# A minibinder interface on MobA

The starting design is a 79-residue minibinder that rests two helices and their connecting loop against MobA, a molybdopterin-guanine dinucleotide biosynthesis protein from Pseudomonadota. All structures and changes in binding described here are computed, not measured.

Target sequence: MIQGILLAAGQGQRFDPSGEKDKLLQLRADSGKPVLWHSGSAMSKVLPDTLAVVQGHQPGRVHCLFDAGCEVLISPEAQQGMGSALAAAVKHCLEKKPGITGFVISLGDMPWLPVEAIALVHAELSKVSAQELHAVAPYFQGKRGHPVGLTRTWAGSLLALQGDIGAKNLLRAANMLPIEWPTADVLQDVDVPEDLNYSSRRD

Starting binder sequence: SEKEKRKINYYYLIGRSFLRANYSSKEAVYEFAKRLIEFFKKKIDKKYYLDFIKEILSKLADKYGVDFYEDEELKKLLN

In silico complex, binder last:
């Protein structure tokens, strides 16, 4: 079974230096729903057992993630960076479900990520043996987007991640199979308040 | 007021969701308990959150086999 992982422990310092506003709980302008609800809901629609990782610093994130259909892992290790958060999630998942064949990994600050992009990455992973060293992600205009799909053979490398440094190097070295995606939706995160007004998908 | 009741009930729903969450270790349970108290302290009056928080923490203590009063910081936060 392929496991969804949603990294949702980021502090959002650039969004609100005061720390009073949680960027993941701010509302997407066009929907009136929280950023994290959208990112969690898109993942849980394709991968119902998606495990979202939080540092435990914002109780509202936990509630929001359950409302979005995710499971939640509270991990102090996530304080050390994205690599540490991902390693903790993989460890927890493998302890609970040793039969996992692959991982679909995304970020909590990407509320415009299309369900179809997640479904395509999931489908690509489902085509290959869990014993193959395989990696897949959507791309827009040469830039790697999310989610990232990794077969089970990546588990040792994922478990070894610490801080932020290893995660970037791992993904760069993964030799990603690109899935061409026609819009920036697979790249767009929320970093500053103006990003909440991003207009995805031309209807 | 009705608006204040809705706010308090919302935070109670948030608090109960932590009984559903997974924790990476007993240390995660202790650390989160501190964050939960600090969160509620900023949002609603102590008369609404203290007994509620103690109820949640009692259930977590039973579930994970921990004693929150062994932690000096938590002891201070719980009075």
């Amino acid at each position: 079974m392929i496991q969804g992982i949603l990294l949702a422990a980021g502090q959002g310092q650039r969004f609100d230096p005061s720390g009073e506003k949680d960027k993941l709980l701010q509302l997407r302008a066009d929907s009136g729903k929280p950023v994290l609800w959208h990112s969690g809901s898109a993942m849980s629609k394709v991968l119902p057992d998606t495990l979202a990782v939080v540092q435990g610093h914002q109780p509202g994130r936990v509630h929001c993630l359950f409302d979005a259909g995710c499971e939640v892992l509270i991990s102090p290790e996530a304080q050390q960076g994205m690599g540490s958060a991902l390693a903790a999630a993989v460890k927890h998942c493998l302890e609970k479900k040793p039969g996992i064949t692959g991982f679909v990994i995304s970020l909590g600050d990407m509320p415009w990520l299309p369900v179809e992009a997640i479904a395509l990455v999931h489908a690509e992973l489902s085509k290959v043996s869990a014993q193959e060293l395989h990696a897949v992600a959507p791309y827009f205009q040469g830039k790697r987007g999310h989610p990232v799909g990794l077969t089970r053979t990546w588990a040792g490398s994922l478990l070894a991640l610490q801080g932020d440094i290893g995660a970037k190097n791992l993904l760069r070295a993964a030799n990603m199979l690109p899935i061409e995606w026609p819009t920036a939706d697979v790249l767009q995160d929320v970093d500053v308040p103006e990003d909440l007004n991003y207009s995805s998908r031309r209807d | 007021s009705e608006k204040e009741k809705r706010k308090i009930n919302y935070y109670y729903l948030i608090g109960r969701s932590f009984l559903r969450a997974n924790y990476s270790s007993k240390e995660a349970v202790y650390e989160f308990a501190k964050r939960l108290i600090e969160f509620f302290k900023k949002k609603i009056d102590k008369k609404y959150y203290l007994d509620f928080i103690k109820e949640i923490l009692s259930k977590l203590a039973d579930k994970y086999g921990v004693d929150f009063y062994e932690d000096e910081e938590l002891k201070k936060l719980l009075n």

The binder's loop runs along a target strand, with N22 and S24 forming backbone hydrogen bonds to the stretch from target V72 to I74. The first helix covers target P59, V62, H63 and F66, while the second reaches target G56, H57, P59, I74 and P76. Each step makes substitutions in the best binder so far, called the reference.

## The loop and its flanks

With A21->L, the binder is predicted to bind far less readily. The alanine nestles against target F66, V72 and I74, whereas the leucine variant cannot be placed reliably. The site appears too confined for a larger side chain, even a hydrophobic one.

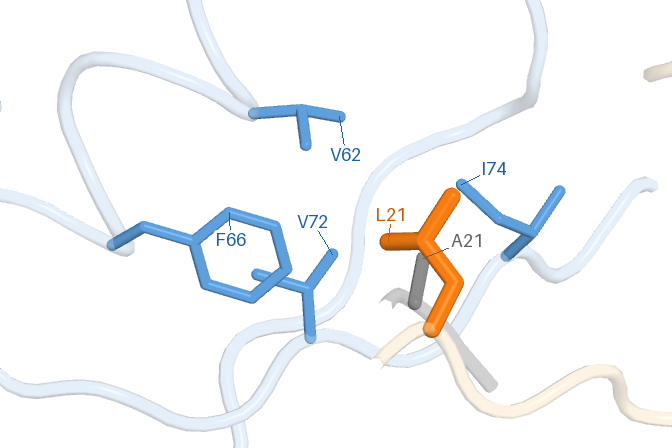
A21->L beside target V62, F66, V72 and I74, with the old side chain in gray, the new in orange and target residues in blue. In every panel, a dashed line is a polar contact in that particular model; a bond that most other predictions lack is treated as absent in the text.

Should the binder carry A21->G, its predicted affinity falls. Glycine only grazes target F66 and V72 and loses I74. Alanine stays, its methyl group apparently filling a space that glycine leaves empty and leucine overfills.

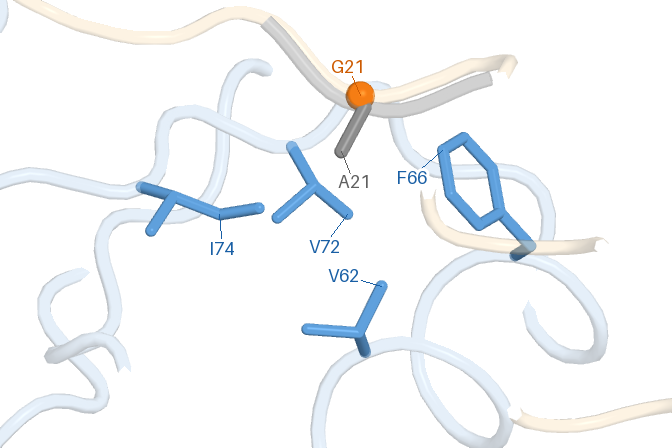
A21->G beside target V62, F66, V72 and I74.

Next to the reference, the variant combining F18->H, A21->I and F32->L is predicted to bind far worse. It has no dependable pose. Crowding at position 21 is plausible, but both phenylalanines also cover target I74, so the causes cannot be separated.

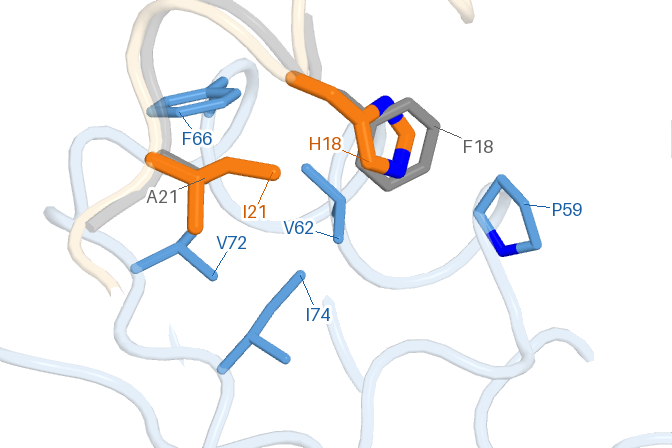
A21->I and F18->H with target P59, V62, F66, V72 and I74.

Consider next S24->V with A28->R, a pair that greatly harms predicted binding and leaves the placement uncertain. Valine cannot reproduce the serine's side-chain hydrogen bond to target E77, and arginine may be too large where alanine meets target P76. The starting design remains the reference.

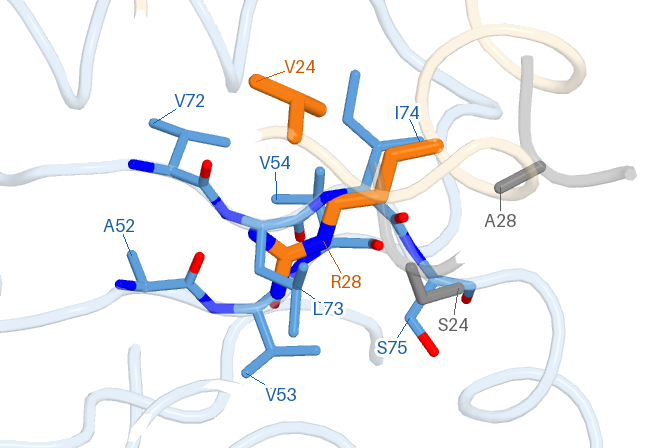
S24->V and A28->R, laid onto the earlier pose, near target V72, L73, I74 and S75.

The result for N22->S with F39->Y is improved predicted binding, and both are carried forward. Serine keeps the backbone pairing but gives up a further hydrogen bond to target V72 and contact with target H92. Tyrosine still lies on target P59, which binder F32 now also reaches, while binder F18 leaves target I74. These mixed changes single out neither substitution.

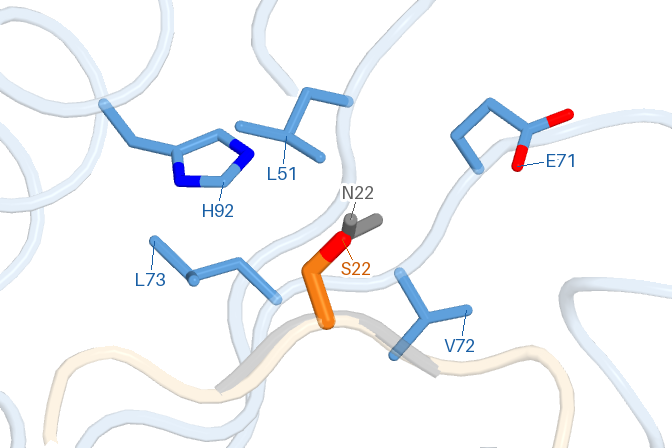
N22->S near target V72, L73 and H92.

## The helical faces

Given Y23->F and F32->Y, the binder is predicted to bind about as before, and the reference stands. Both rings stay on target I74, although position 32 loses target P59.

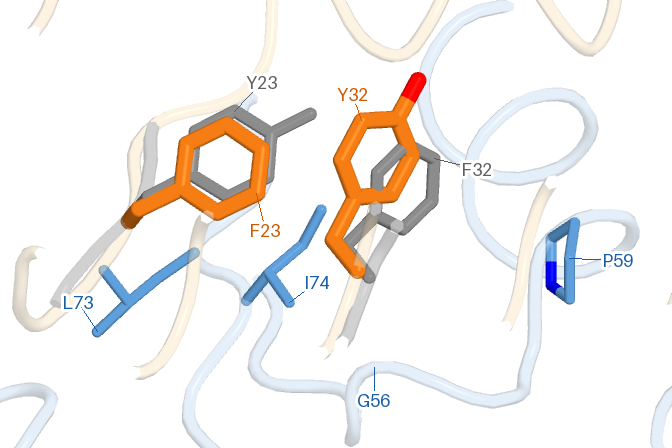
F32->Y and Y23->F with target G56, P59, L73 and I74.

If the binder carries I14->V and R35->N, its computed affinity rises, making this the new reference. Asparagine stays against target G56 and H57 and adds a hydrogen bond to the G56 backbone. Valine keeps target H63, now also met by binder Y10, but loses target P59. The new bond may outweigh the lost packing, though neither substitution is tested alone.

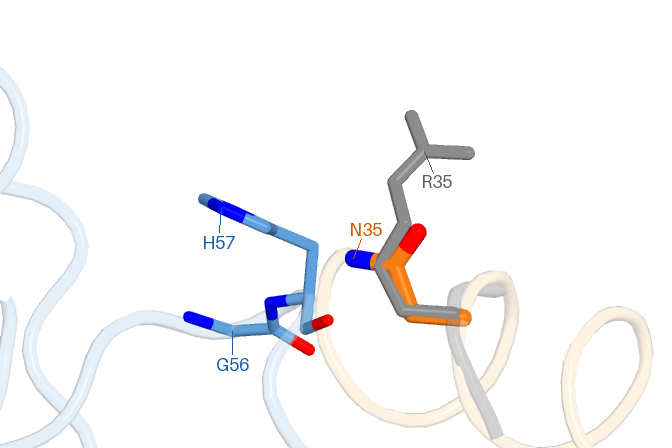
R35->N beside target G56 and H57.

Compared with the reference, the E31->R and Y39->A variant is predicted to bind worse. Arginine gains a hydrogen bond to target Q79, but alanine loses the tyrosine's contact with target G60. Binder N35 also parts from target G56, and binder Y10 from target H63, so the added bond seems insufficient compensation.

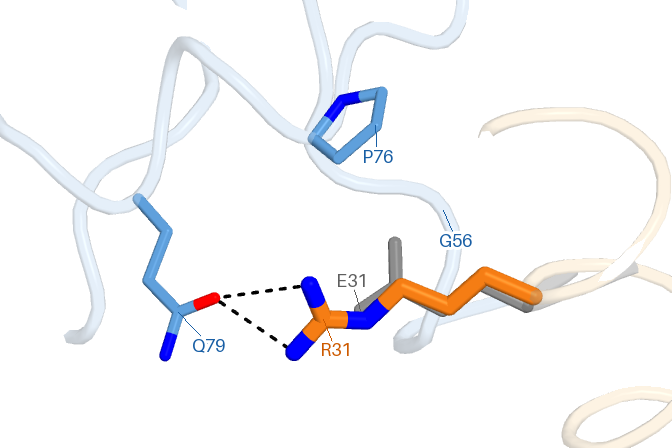
E31->R with target G56, P76 and Q79.

The next pair, Y23->L and F32->K, hurts predicted binding. Both positions still touch target I74, but lysine loses target G56 and P59. A charge probably suits this largely nonpolar patch poorly, although losing the ring at position 23 may also matter.

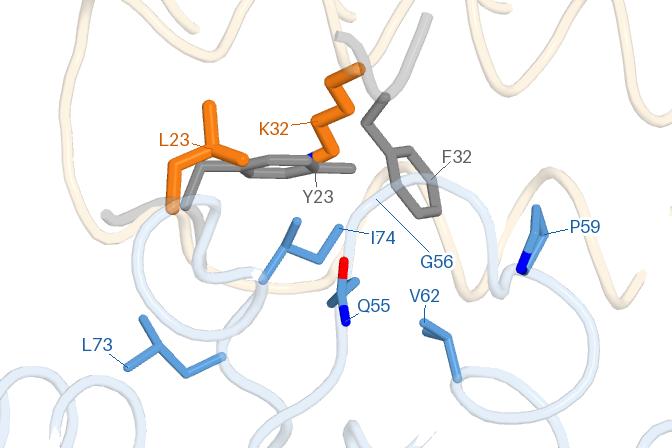
F32->K and Y23->L near target G56, P59, V62 and I74.

For R20->F with F32->I, the finding is that predicted binding holds roughly steady, and neither is retained. Position 20 keeps target F66 while forfeiting a salt bridge to target E71. Isoleucine keeps target G56 and I74 but not P59, and binder F18 regains target I74, perhaps offsetting the losses.

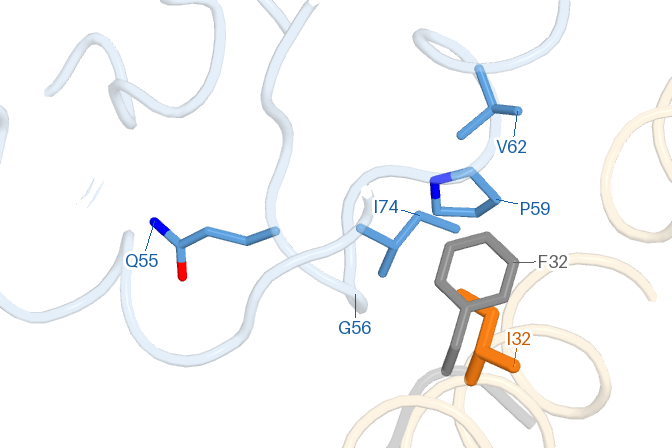
F32->I among target G56, P59, V62 and I74.

Bearing F32->Y alone, the binder is predicted to bind less readily. Either ring contacts target G56, P59 and I74, and the only loss is between binder A21 and target V72. The contacts offer little explanation.

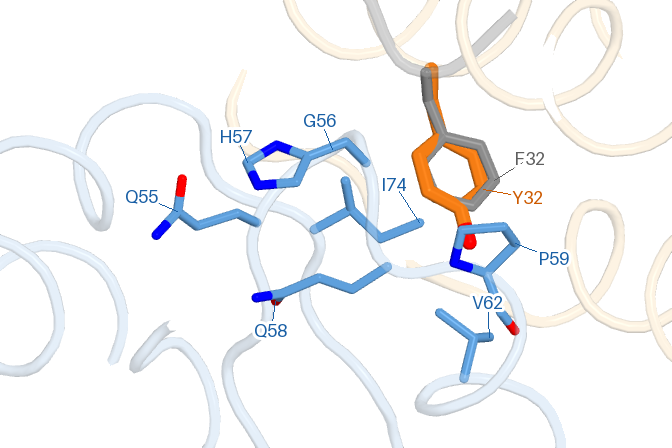
F32->Y with target G56, H57, P59, V62 and I74.

Should S17->N, F18->A and D62->K be made together, expected affinity rises, and all three enter the reference. Asparagine keeps target F66, adds target V62 and hydrogen-bonds to target H63. Alanine relinquishes target P59 and V62, while binder position 62, on the third helix, has no lasting contact in either form. The asparagine is a plausible contributor, but its effect is not isolated.

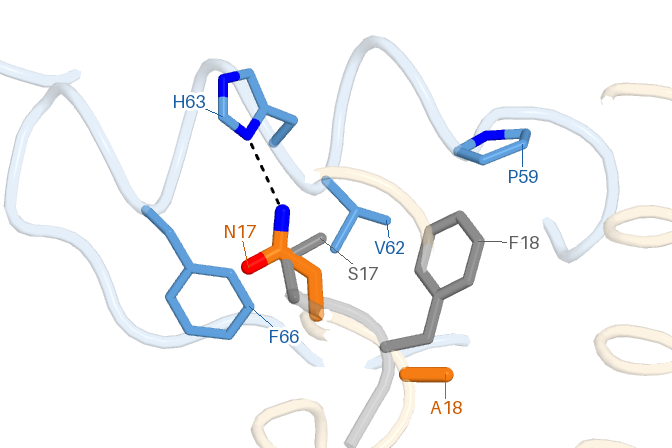
S17->N and F18->A facing target P59, V62, H63 and F66.

## The central patch and its periphery

Beside the reference, the variant with Y12->K, S22->N and D67->N is predicted to bind about equally well and is set aside. Binder positions 12 and 67 make no persistent contact. N22 recovers its extra bond to target V72 and its contact with target H92, suggesting that the backbone pairing common to serine and asparagine matters more than these additions.

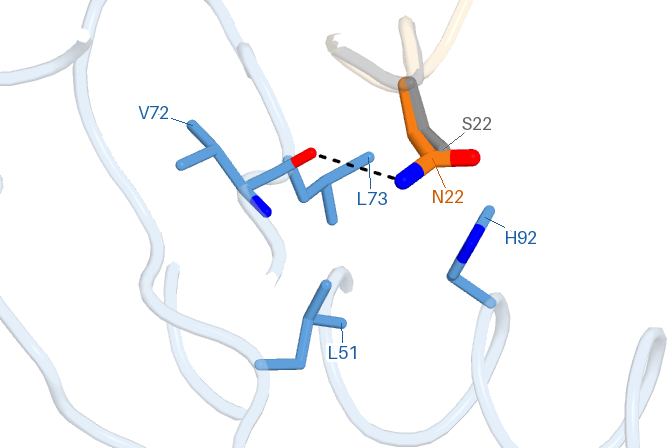
S22->N near target V72, L73 and H92.

The following step, Y10->A with A28->G, leaves predicted binding essentially unchanged and is not kept. Position 10 loses target H63, and glycine only brushes target P76. Binder E27 now reaches that proline, which may compensate. Binder N35 also loses its bond to target G56, so that bond appears dispensable here.

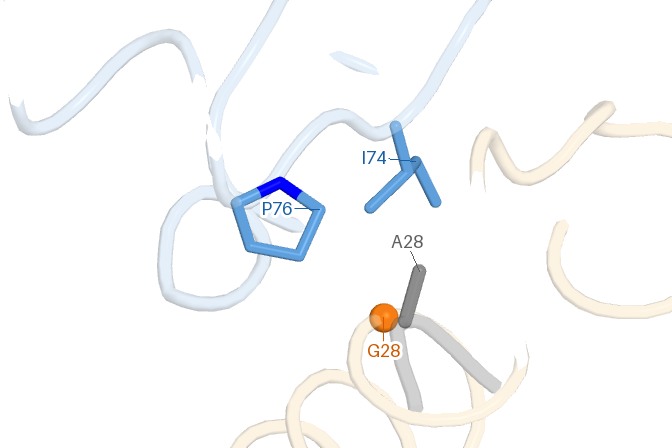
A28->G beside target I74 and P76.

The outcome for F32->Y on this reference is improved predicted binding, and the tyrosine is adopted. Both rings touch target G56, P59, V62 and I74, so the contacts do not explain the gain. The same substitution is neutral alongside Y23->F and unfavorable alone while the binder still has F18. Removing that ring may leave room for the hydroxyl, although binder positions 17 and 62 have changed too.

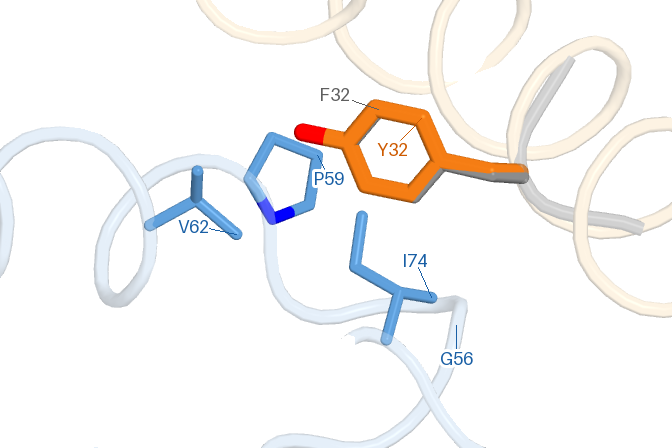
F32->Y among target G56, P59, V62 and I74.

With Y23->F and E31->D, the binder is predicted to bind much as before, leaving the reference in place. Phenylalanine stays on target I74, suggesting that the hydroxyl at position 23 contributes little. Aspartate sits more fully against target P76 without evident benefit.

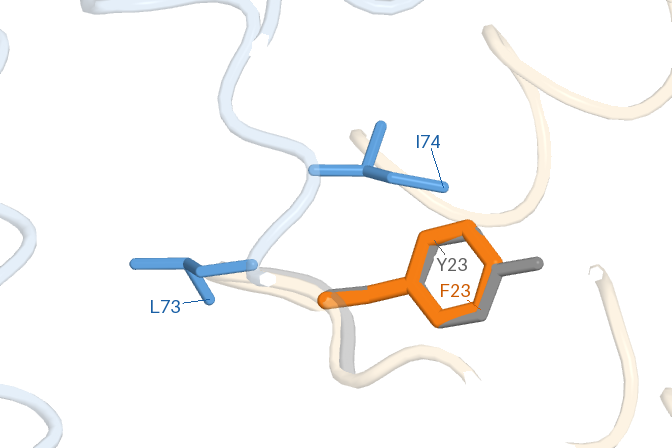
Y23->F beside target L73 and I74.

If the binder carries L13->G, G15->A and Y69->E, its computed affinity holds about steady, and none is adopted. Position 13 only skims target H63 before and after, and the other two have no stable target contact. Binder V14 loses target P59 at no apparent cost.

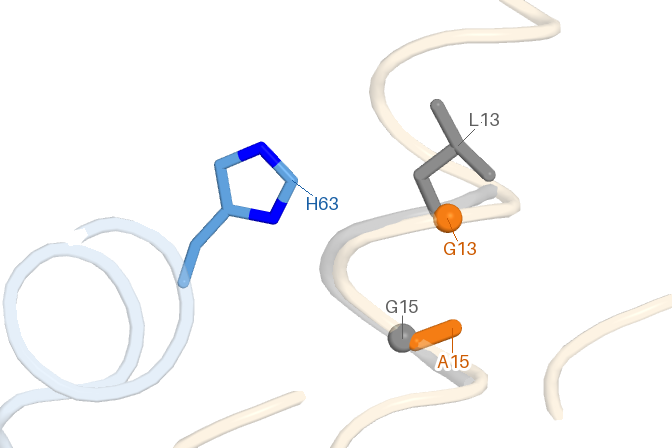
L13->G and G15->A near target H63.

## The interface as a whole

The best design combines I14->V, S17->N, F18->A, N22->S, F32->Y, R35->N, F39->Y and D62->K. It is predicted to bind far better than the starting design, and its interface is modelled with confidence.

Final binder sequence: SEKEKRKINYYYLVGRNALRASYSSKEAVYEYAKNLIEYFKKKIDKKYYLDFIKEILSKLAKKYGVDFYEDEELKKLLN

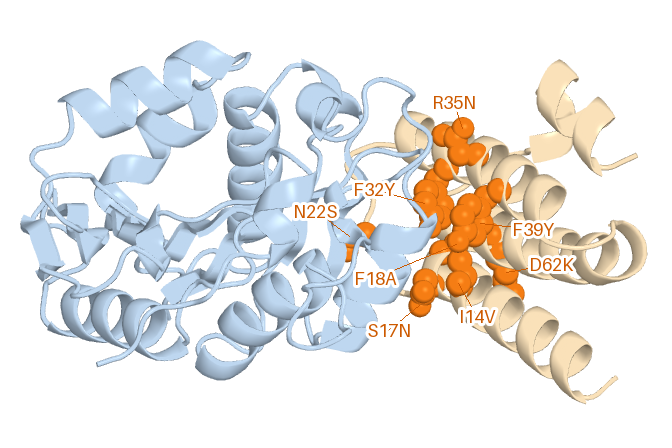
The final complex, with the target in pale blue, the binder in pale orange and side chains that differ from the start as orange spheres.

The predictions favor a binder loop whose backbone pairs with target V72 and I74. It carries alanine at 21 against target F66, serine or asparagine at 22, an aromatic ring at 23 on target I74, and serine at 24 bonded to target E77.

On the binder's helices, they favor asparagines at 17 and 35, within hydrogen-bonding reach of target H63 and G56 respectively, a small residue at 28 beside target P76, and tyrosine at 39 on target P59, although these preferences come from combined substitutions. Position 32 suits a bulky, uncharged side chain over target G56, P59, V62 and I74, with tyrosine preferred only in the background containing N17, A18 and K62.

The clearest thing to avoid is enlarging or removing the side chain at binder position 21. The predictions also disfavor the combinations that bring valine to 24 with arginine at 28, lysine to 32, or alanine to 39.